Biochemist: A lone cysteine sits among the leucines and charged residues of this largely helical site, on a flavodoxin-like domain-containing protein from Candidatus Kryptonia.

The target sequence is: MKILLAYFSFTGNTEKVSKLILKCLQESGINCDIFKIEPILKLKYLPWLFLSFIPGLPFPVKNLKLLNLGNYDAIILGSPKWSLSCPPVTYFIRFLKSERLKAKSSLRIFLFITYGGFGEDSYIQKLKKNLEECGFNVPIASKFKRSEIKDGKAIEGINKFCSEILLSLSPSHPNISKS

The starting nanobody is: DVQLVESGGGLVQAGGSLRVSCAASGRTFSIAVMGWFRQAPGKEREFVAAIFWGDGSKYYADSVKGRFTISRDSAKNTVYLQMNSLKPEDTAVYYCAAKRKGRLGPFWRPSLYDYWGQGTQVTVSS

A model of the two together, with the target as the first chain:
């Protein structure tokens, strides 16, 4: 079982969630390869804000040639929610689409976002739909509020997300179904 | 800390129904997940059902799904397990368990639960 944990983080919240997911999976005997989505240029807040209002705008990401999707049974993809898009994540999703035929037919993508404002339900559904239209199976998509990440209240939601990932992957676990 | 008290066990005929309850007291703010486990003689304790306290998400072992329903009464800090269409295979001691906030790991593992009740016997006769 090989899992890729890929995330983009600007203010640290998505990274914090990613680290907790990694710890949860490690305590269950599962290790992930980690890919930090890094834009080729380090932009400040205002340029990113402006670009985030352009729907579907990609921004180039470093080191994509290091990824071979054929190696993975699953991808966990983490993104902050920005206005209309997160350009480095848009670029990464386009990379996944371009490499779809190299991926296992059984590959699953587990999606999460971190958010501060409103519109998170629509935003994550659009990301999920985009991935599904690229031919990927996205069985679980979760949202974590930034204030709850900072004060520790998100831990139980993160644990639920991690547990549902483990249930979706067929390692040694009891036969359990969500109601 | 947290104290858990089960009630409602008993003897029932196959095809019948039974409802068990678990009342939580003490530091109940610290509870993240409430679960039901069962142990038949000579077997390991096994997961039956769980409910997440925050959002009410419910999970069931496949062996009981469609027959058992977990529910809660937040005002009374009480969790229920409605068991319908009971089979002799459901005969076991049923334990209520509570997992604290902040514990990472899969909710179906008994070792992640910090508090346990004494158990209530459920016997299903053929």

Numbering sequentially along each chain, without an antibody scheme, how do they meet?

Structural biologist: All structures and outcomes here are computed, with none measured experimentally. The binder's CDR2 gathers around target K160 and E164, while CDR3 runs across target K23, E156, N159, S163, L166 and L167. Framework residues meet the target's C-terminal tail.

Biochemist: The first variant has L104→I and R109→L in CDR3. L104 rests against target K23, and R109 grazes target E27 and S28. What happens?

Structural biologist: The pair is predicted to be advantageous and becomes the current lead. I104 reaches target L20 as well as K23, and L109 lies against target E27. Added nonpolar contact may explain the gain, though neither mutation can be credited alone.

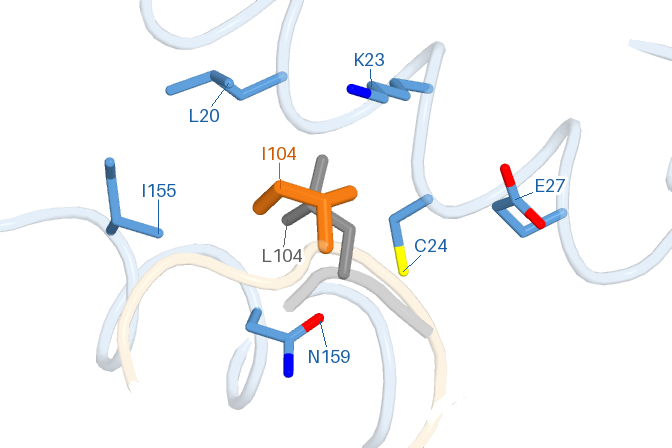
Binder L104→I, with the old side chain gray, the new one orange and target residues, including L20, K23 and C24, blue. In every panel, a dashed line is a polar contact in that particular model; a bond that most other predictions lack is treated as absent in the text.

Biochemist: What about F52→Y in CDR2 with I104→L? F52 leans on target K160, and I104 on target L20 and K23.

Structural biologist: That scores below the current lead. Y52 still meets target K160, while L104 trades target L20 for C24. Isoleucine's branching may fit better, but the added hydroxyl at binder position 52 could also matter.

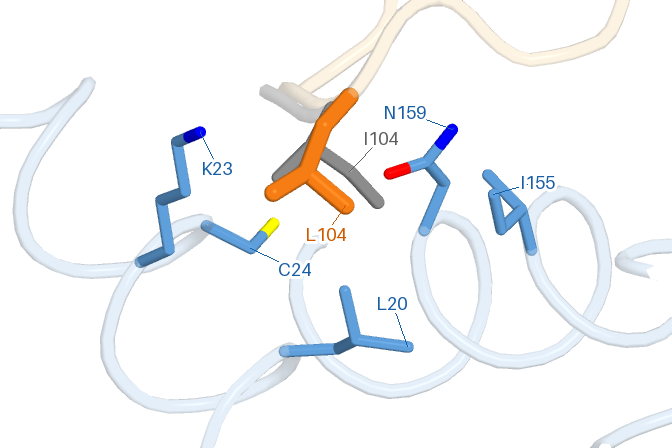
Binder I104→L beside target L20, K23 and C24.

Biochemist: And Y59→R with R103→H? In CDR2, Y59 hydrogen-bonds to target E164 and touches L167 and K178. In CDR3, R103 skims target E156 and N159.

Structural biologist: Together they are predicted to be severely damaging. R59 forms a salt bridge with target E164, and the H103 backbone hydrogen-bonds to target N159. The tyrosine's packing disappears, suggesting that a charge pair cannot replace the ring, although the histidine may share the blame.

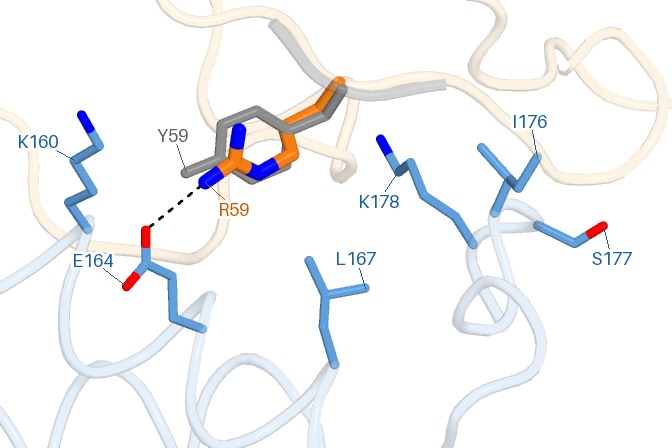
Binder Y59→R near target E164, L167 and K178.

Biochemist: Suppose the only mutation is I104→Y, where the isoleucine contacts target L20 and K23.

Structural biologist: The variant scores far below the current lead. The tyrosine cannot be placed reliably, so its contacts are unknown. Plausibly the ring is too bulky for this spot between the target's helices.

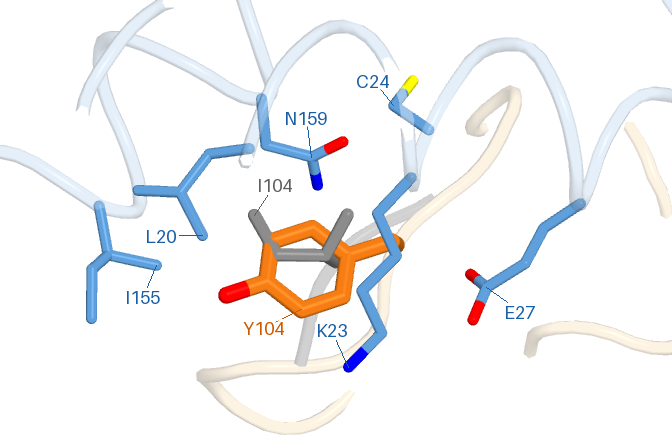
Binder I104→Y with target L20, K23, C24 and I155.

Biochemist: How do R100→P and S111→R fare in CDR3? R100 brushes target E156, and S111 has no lasting partner on the target.

Structural biologist: They score above the current lead, and both are carried forward. R111 makes a salt bridge with target E27 and hydrogen-bonds to its backbone, while binder K99 loses its bridge to target E156. P100 remains peripheral, so arginine's reach toward the acid is the likelier, though unisolated, cause.

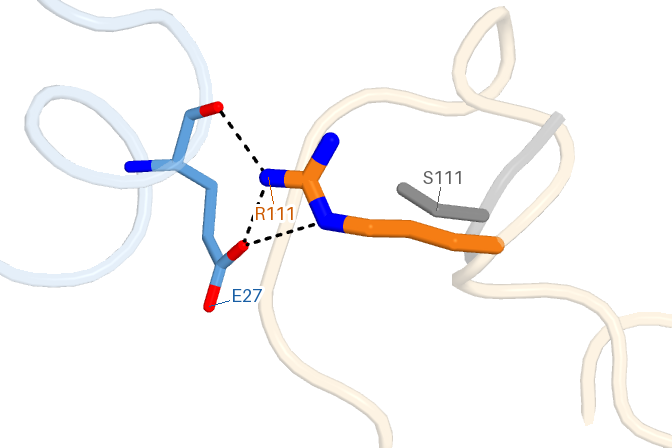
Binder S111→R and target E27.

Biochemist: In the same loop, K101 only grazes target E156. What does K101→R do?

Structural biologist: It is predicted to be tolerated, scoring about level, so the current lead stays. Arginine makes the same glancing contact, and exchanging positive side chains there seems to add nothing.

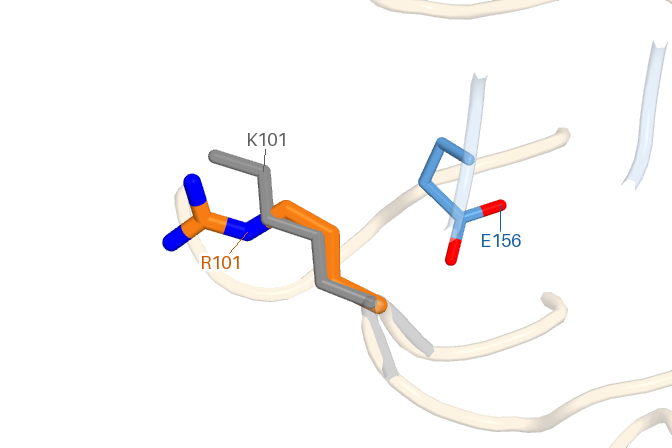
Binder K101→R next to target E156.

Biochemist: Take F52→H with I104→S. F52 lies on target K160, and I104 now touches target L20, K23, C24 and I155.

Structural biologist: This falls far below the current lead. H52 has no stable target contact, and S104 retains only target K23. Small, polar serine probably leaves the hydrophobic patch uncovered, and losing the phenylalanine's contact may add to the cost.

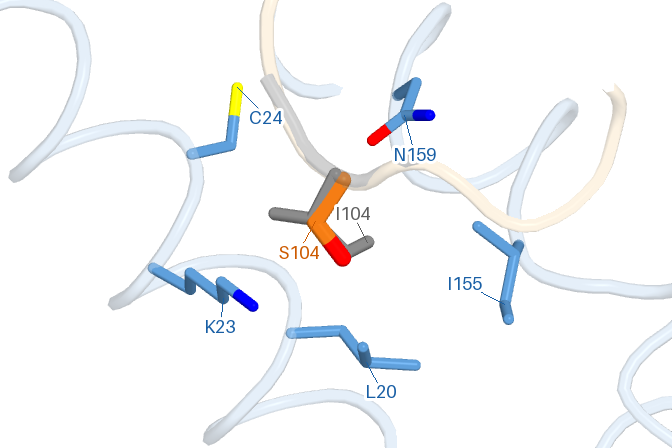
Binder I104→S among target L20, K23, C24 and I155.

Biochemist: W108 in CDR3 spans target S163, L166, L167, P174 and I176. What comes of W108→I?

Structural biologist: The mutation is predicted to be advantageous and joins the current lead. I108 keeps target L166 and L167, and the pose shifts. Binder F47 moves from target I176 to L167, binder Y59 exchanges target K178 for K160, and binder P106 gains target E27. Binder K58 loses its backbone pairing with target S179. The smaller side chain may let the nanobody settle onto the helices at the tail's expense.

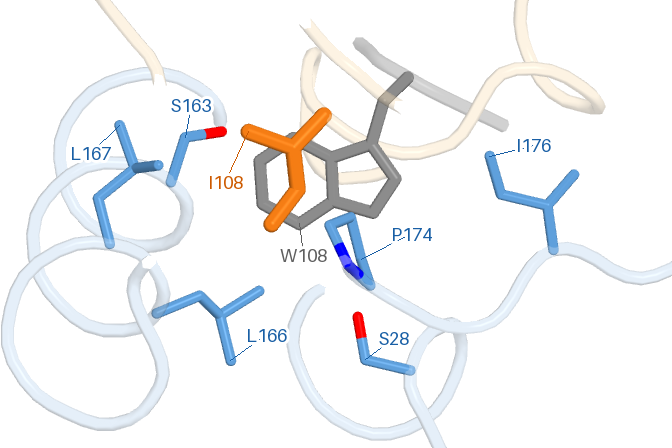
Binder W108→I with target L166, L167, P174 and I176.

Biochemist: What of Y59→V plus P100→V? Y59 covers target K160, E164 and L167 and hydrogen-bonds to that glutamate, while P100 hardly reaches target E156.

Structural biologist: The variant scores about even with the current lead and is not adopted. V59 touches only target E164, and V100 stays marginal. Binder D55 also loses its salt bridge to target K160, and binder F107 leaves target L167. The contacts don't explain why these losses cost so little.

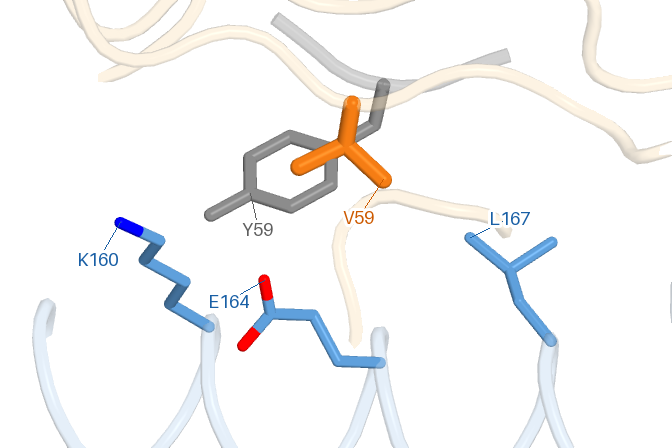
Binder Y59→V facing target K160, E164 and L167.

Biochemist: G105 in CDR3 hydrogen-bonds through its backbone to target N159. How about G105→S?

Structural biologist: The prediction is that it is damaging. That bond survives and binder K99 regains target E156, but binder P106 and L109 come off target E27, and binder F107 off target K160. A side chain here may disturb how the loop sits.

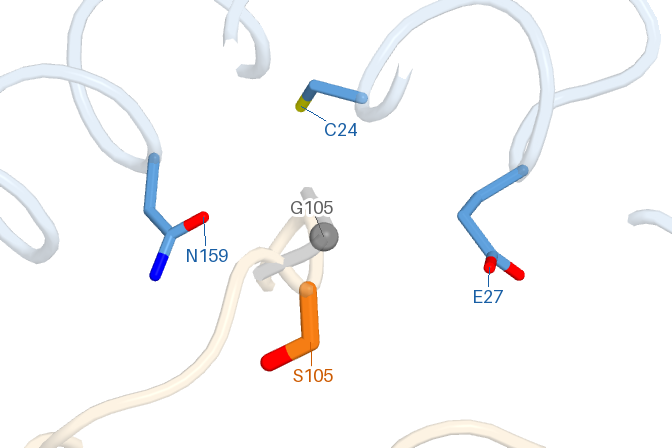
Binder G105→S near target C24, E27 and N159.

Biochemist: Consider R103→P with L109→V. The R103 backbone now bonds to target N159, and L109 rests on target E27 and S28.

Structural biologist: These are predicted to be tolerated, without displacing the current lead. P103 preserves the backbone bond, so the arginine side chain looks dispensable. The shorter V109 keeps only target S28, and binder P106 loses target E27, apparently at little net cost.

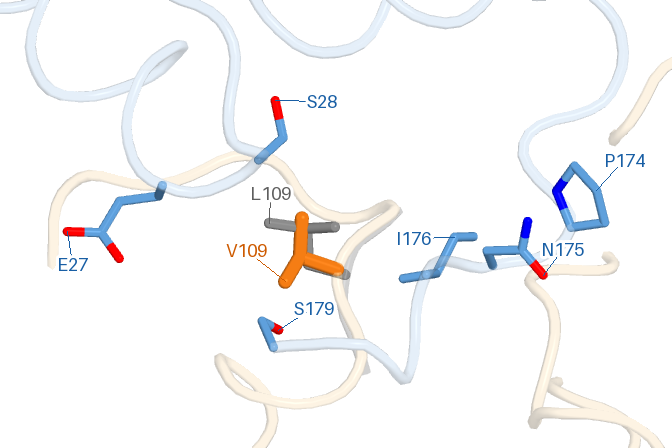
Binder L109→V beside target E27 and S28.

Biochemist: And D55→N with I104→Y? D55 in CDR2 forms a salt bridge with target K160, while I104 now nestles among target L20, K23, C24, I155 and I158.

Structural biologist: The combination scores far below the current lead. N55 makes no persistent contact, and binder S57 loses its hydrogen bond to target K160. Y104 touches target L20, K23 and C24 and hydrogen-bonds to that helix's backbone, yet gives up target I155 and I158. Tyrosine was already damaging alone, so the cost of removing the charge is uncertain.

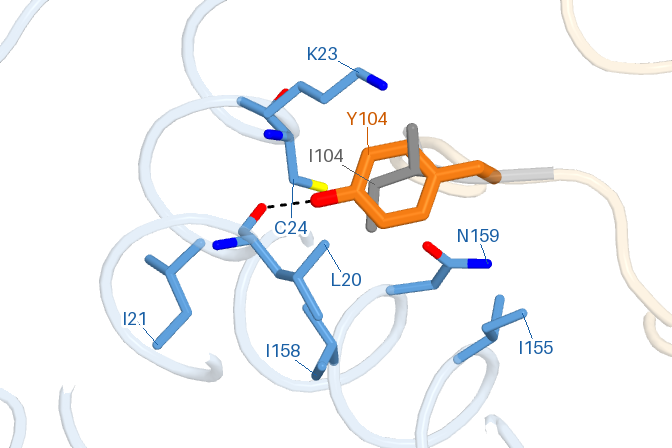
Binder I104→Y amid target L20, C24, I155 and I158.

Biochemist: What happens with F52→P and G102→D? F52 contacts target K160, and the backbone of G102 in CDR3 bonds to target E156.

Structural biologist: They come out roughly neutral, leaving the current lead in place. P52 loses steady contact with the target, and D102 keeps the backbone bond while bringing a like charge near target E156. Both changes look unfavorable, so the contacts don't account for the result, but the ring at binder position 52 appears not to be essential.

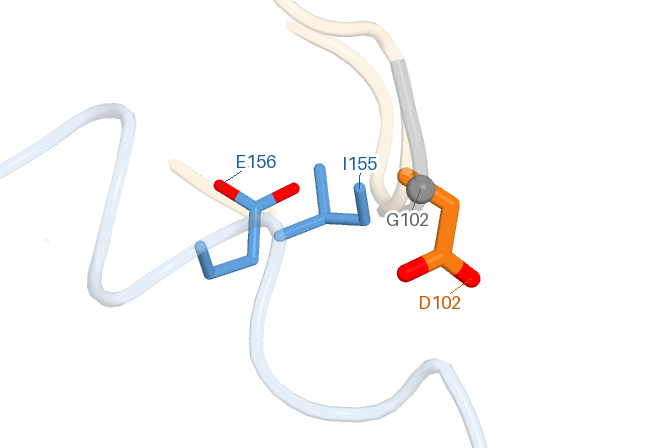
Binder G102→D alongside target I155 and E156.

Biochemist: Back at G105, with its backbone bond to target N159, what does G105→E give?

Structural biologist: It scores below the current lead. The bond persists, but binder I104 loses target I155, and binder Y59 loses target L167 and its hydrogen bond to target E164. As with serine, the losses appear elsewhere, suggesting that glycine's small size or backbone freedom helps seat the binder.

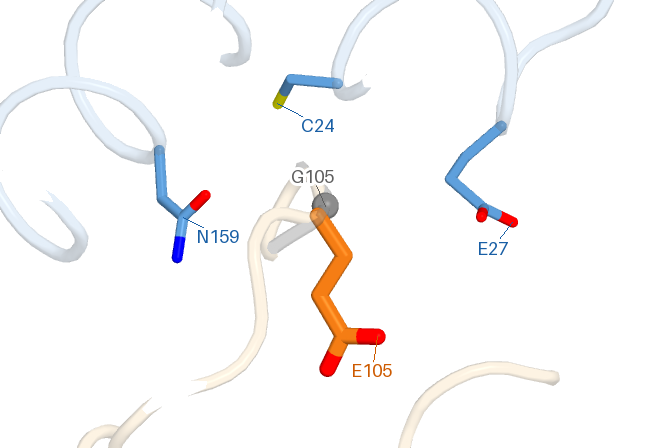
Binder G105→E with target C24, E27 and N159.

Biochemist: How about I104→T with G105→S? I104 touches target L20, K23, C24, I155 and I158, and G105 has that same bond to target N159.

Structural biologist: This pair is predicted to be strongly damaging. T104 merely skims the target, and although S105 keeps the backbone bond, binder P106, F107 and L109 lose the same contacts as with serine alone. The drop is larger than for that single mutation, so threonine probably adds harm: it branches like isoleucine but is shorter and more polar.

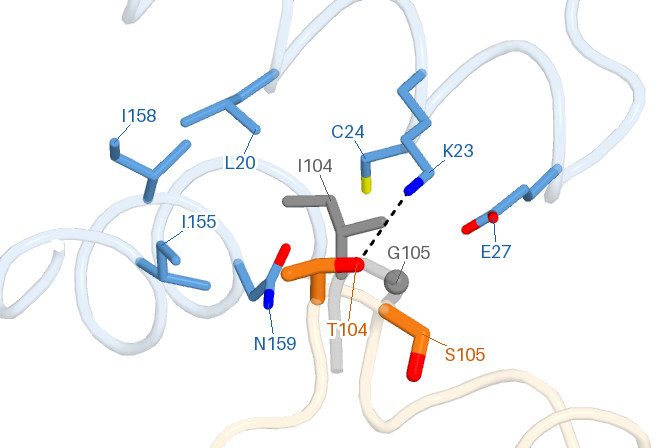
Binder I104→T and G105→S near target L20, K23, C24, I155 and N159.

Biochemist: Which design comes out best overall?

Structural biologist: The one carrying R100→P, L104→I, W108→I, R109→L and S111→R. It scores far above the start and its predicted interface is confident, though whether it really binds is unknown.

Its sequence is: DVQLVESGGGLVQAGGSLRVSCAASGRTFSIAVMGWFRQAPGKEREFVAAIFWGDGSKYYADSVKGRFTISRDSAKNTVYLQMNSLKPEDTAVYYCAAKPKGRIGPFILPRLYDYWGQGTQVTVSS

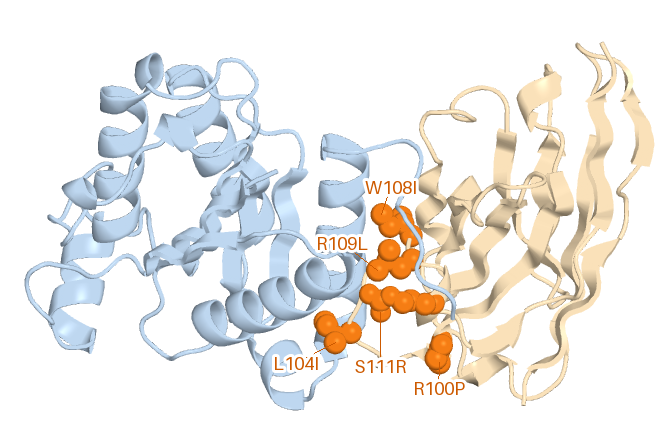
The whole final complex, with the target pale blue, the binder pale orange and side chains that differ from the start as orange spheres.

Biochemist: So what does this target want from a binder?

Structural biologist: The predictions favor a CDR3 fitted closely to the helices. They prefer isoleucine at binder position 104, against target L20, K23, C24, I155 and I158, followed by glycine at 105, bonding to target N159. Binder P106 and F107 contact the region around target S163, though neither is varied. At binder 108, compact isoleucine is favored over tryptophan against target L166 and L167. An aliphatic residue at binder 109 and arginine at 111 appear to suit the area around target E27, although each arrives with another mutation.

In CDR2, the best model keeps binder D55 and S57 on target K160 and binder Y59 on target E164, though a variant with valine at 59 holds level. Binder positions 100 to 103 look permissive. The predictions argue against tyrosine or small polar residues at binder 104, against replacing the glycine at 105 and, less certainly, against arginine at 59 or losing the acid at 55.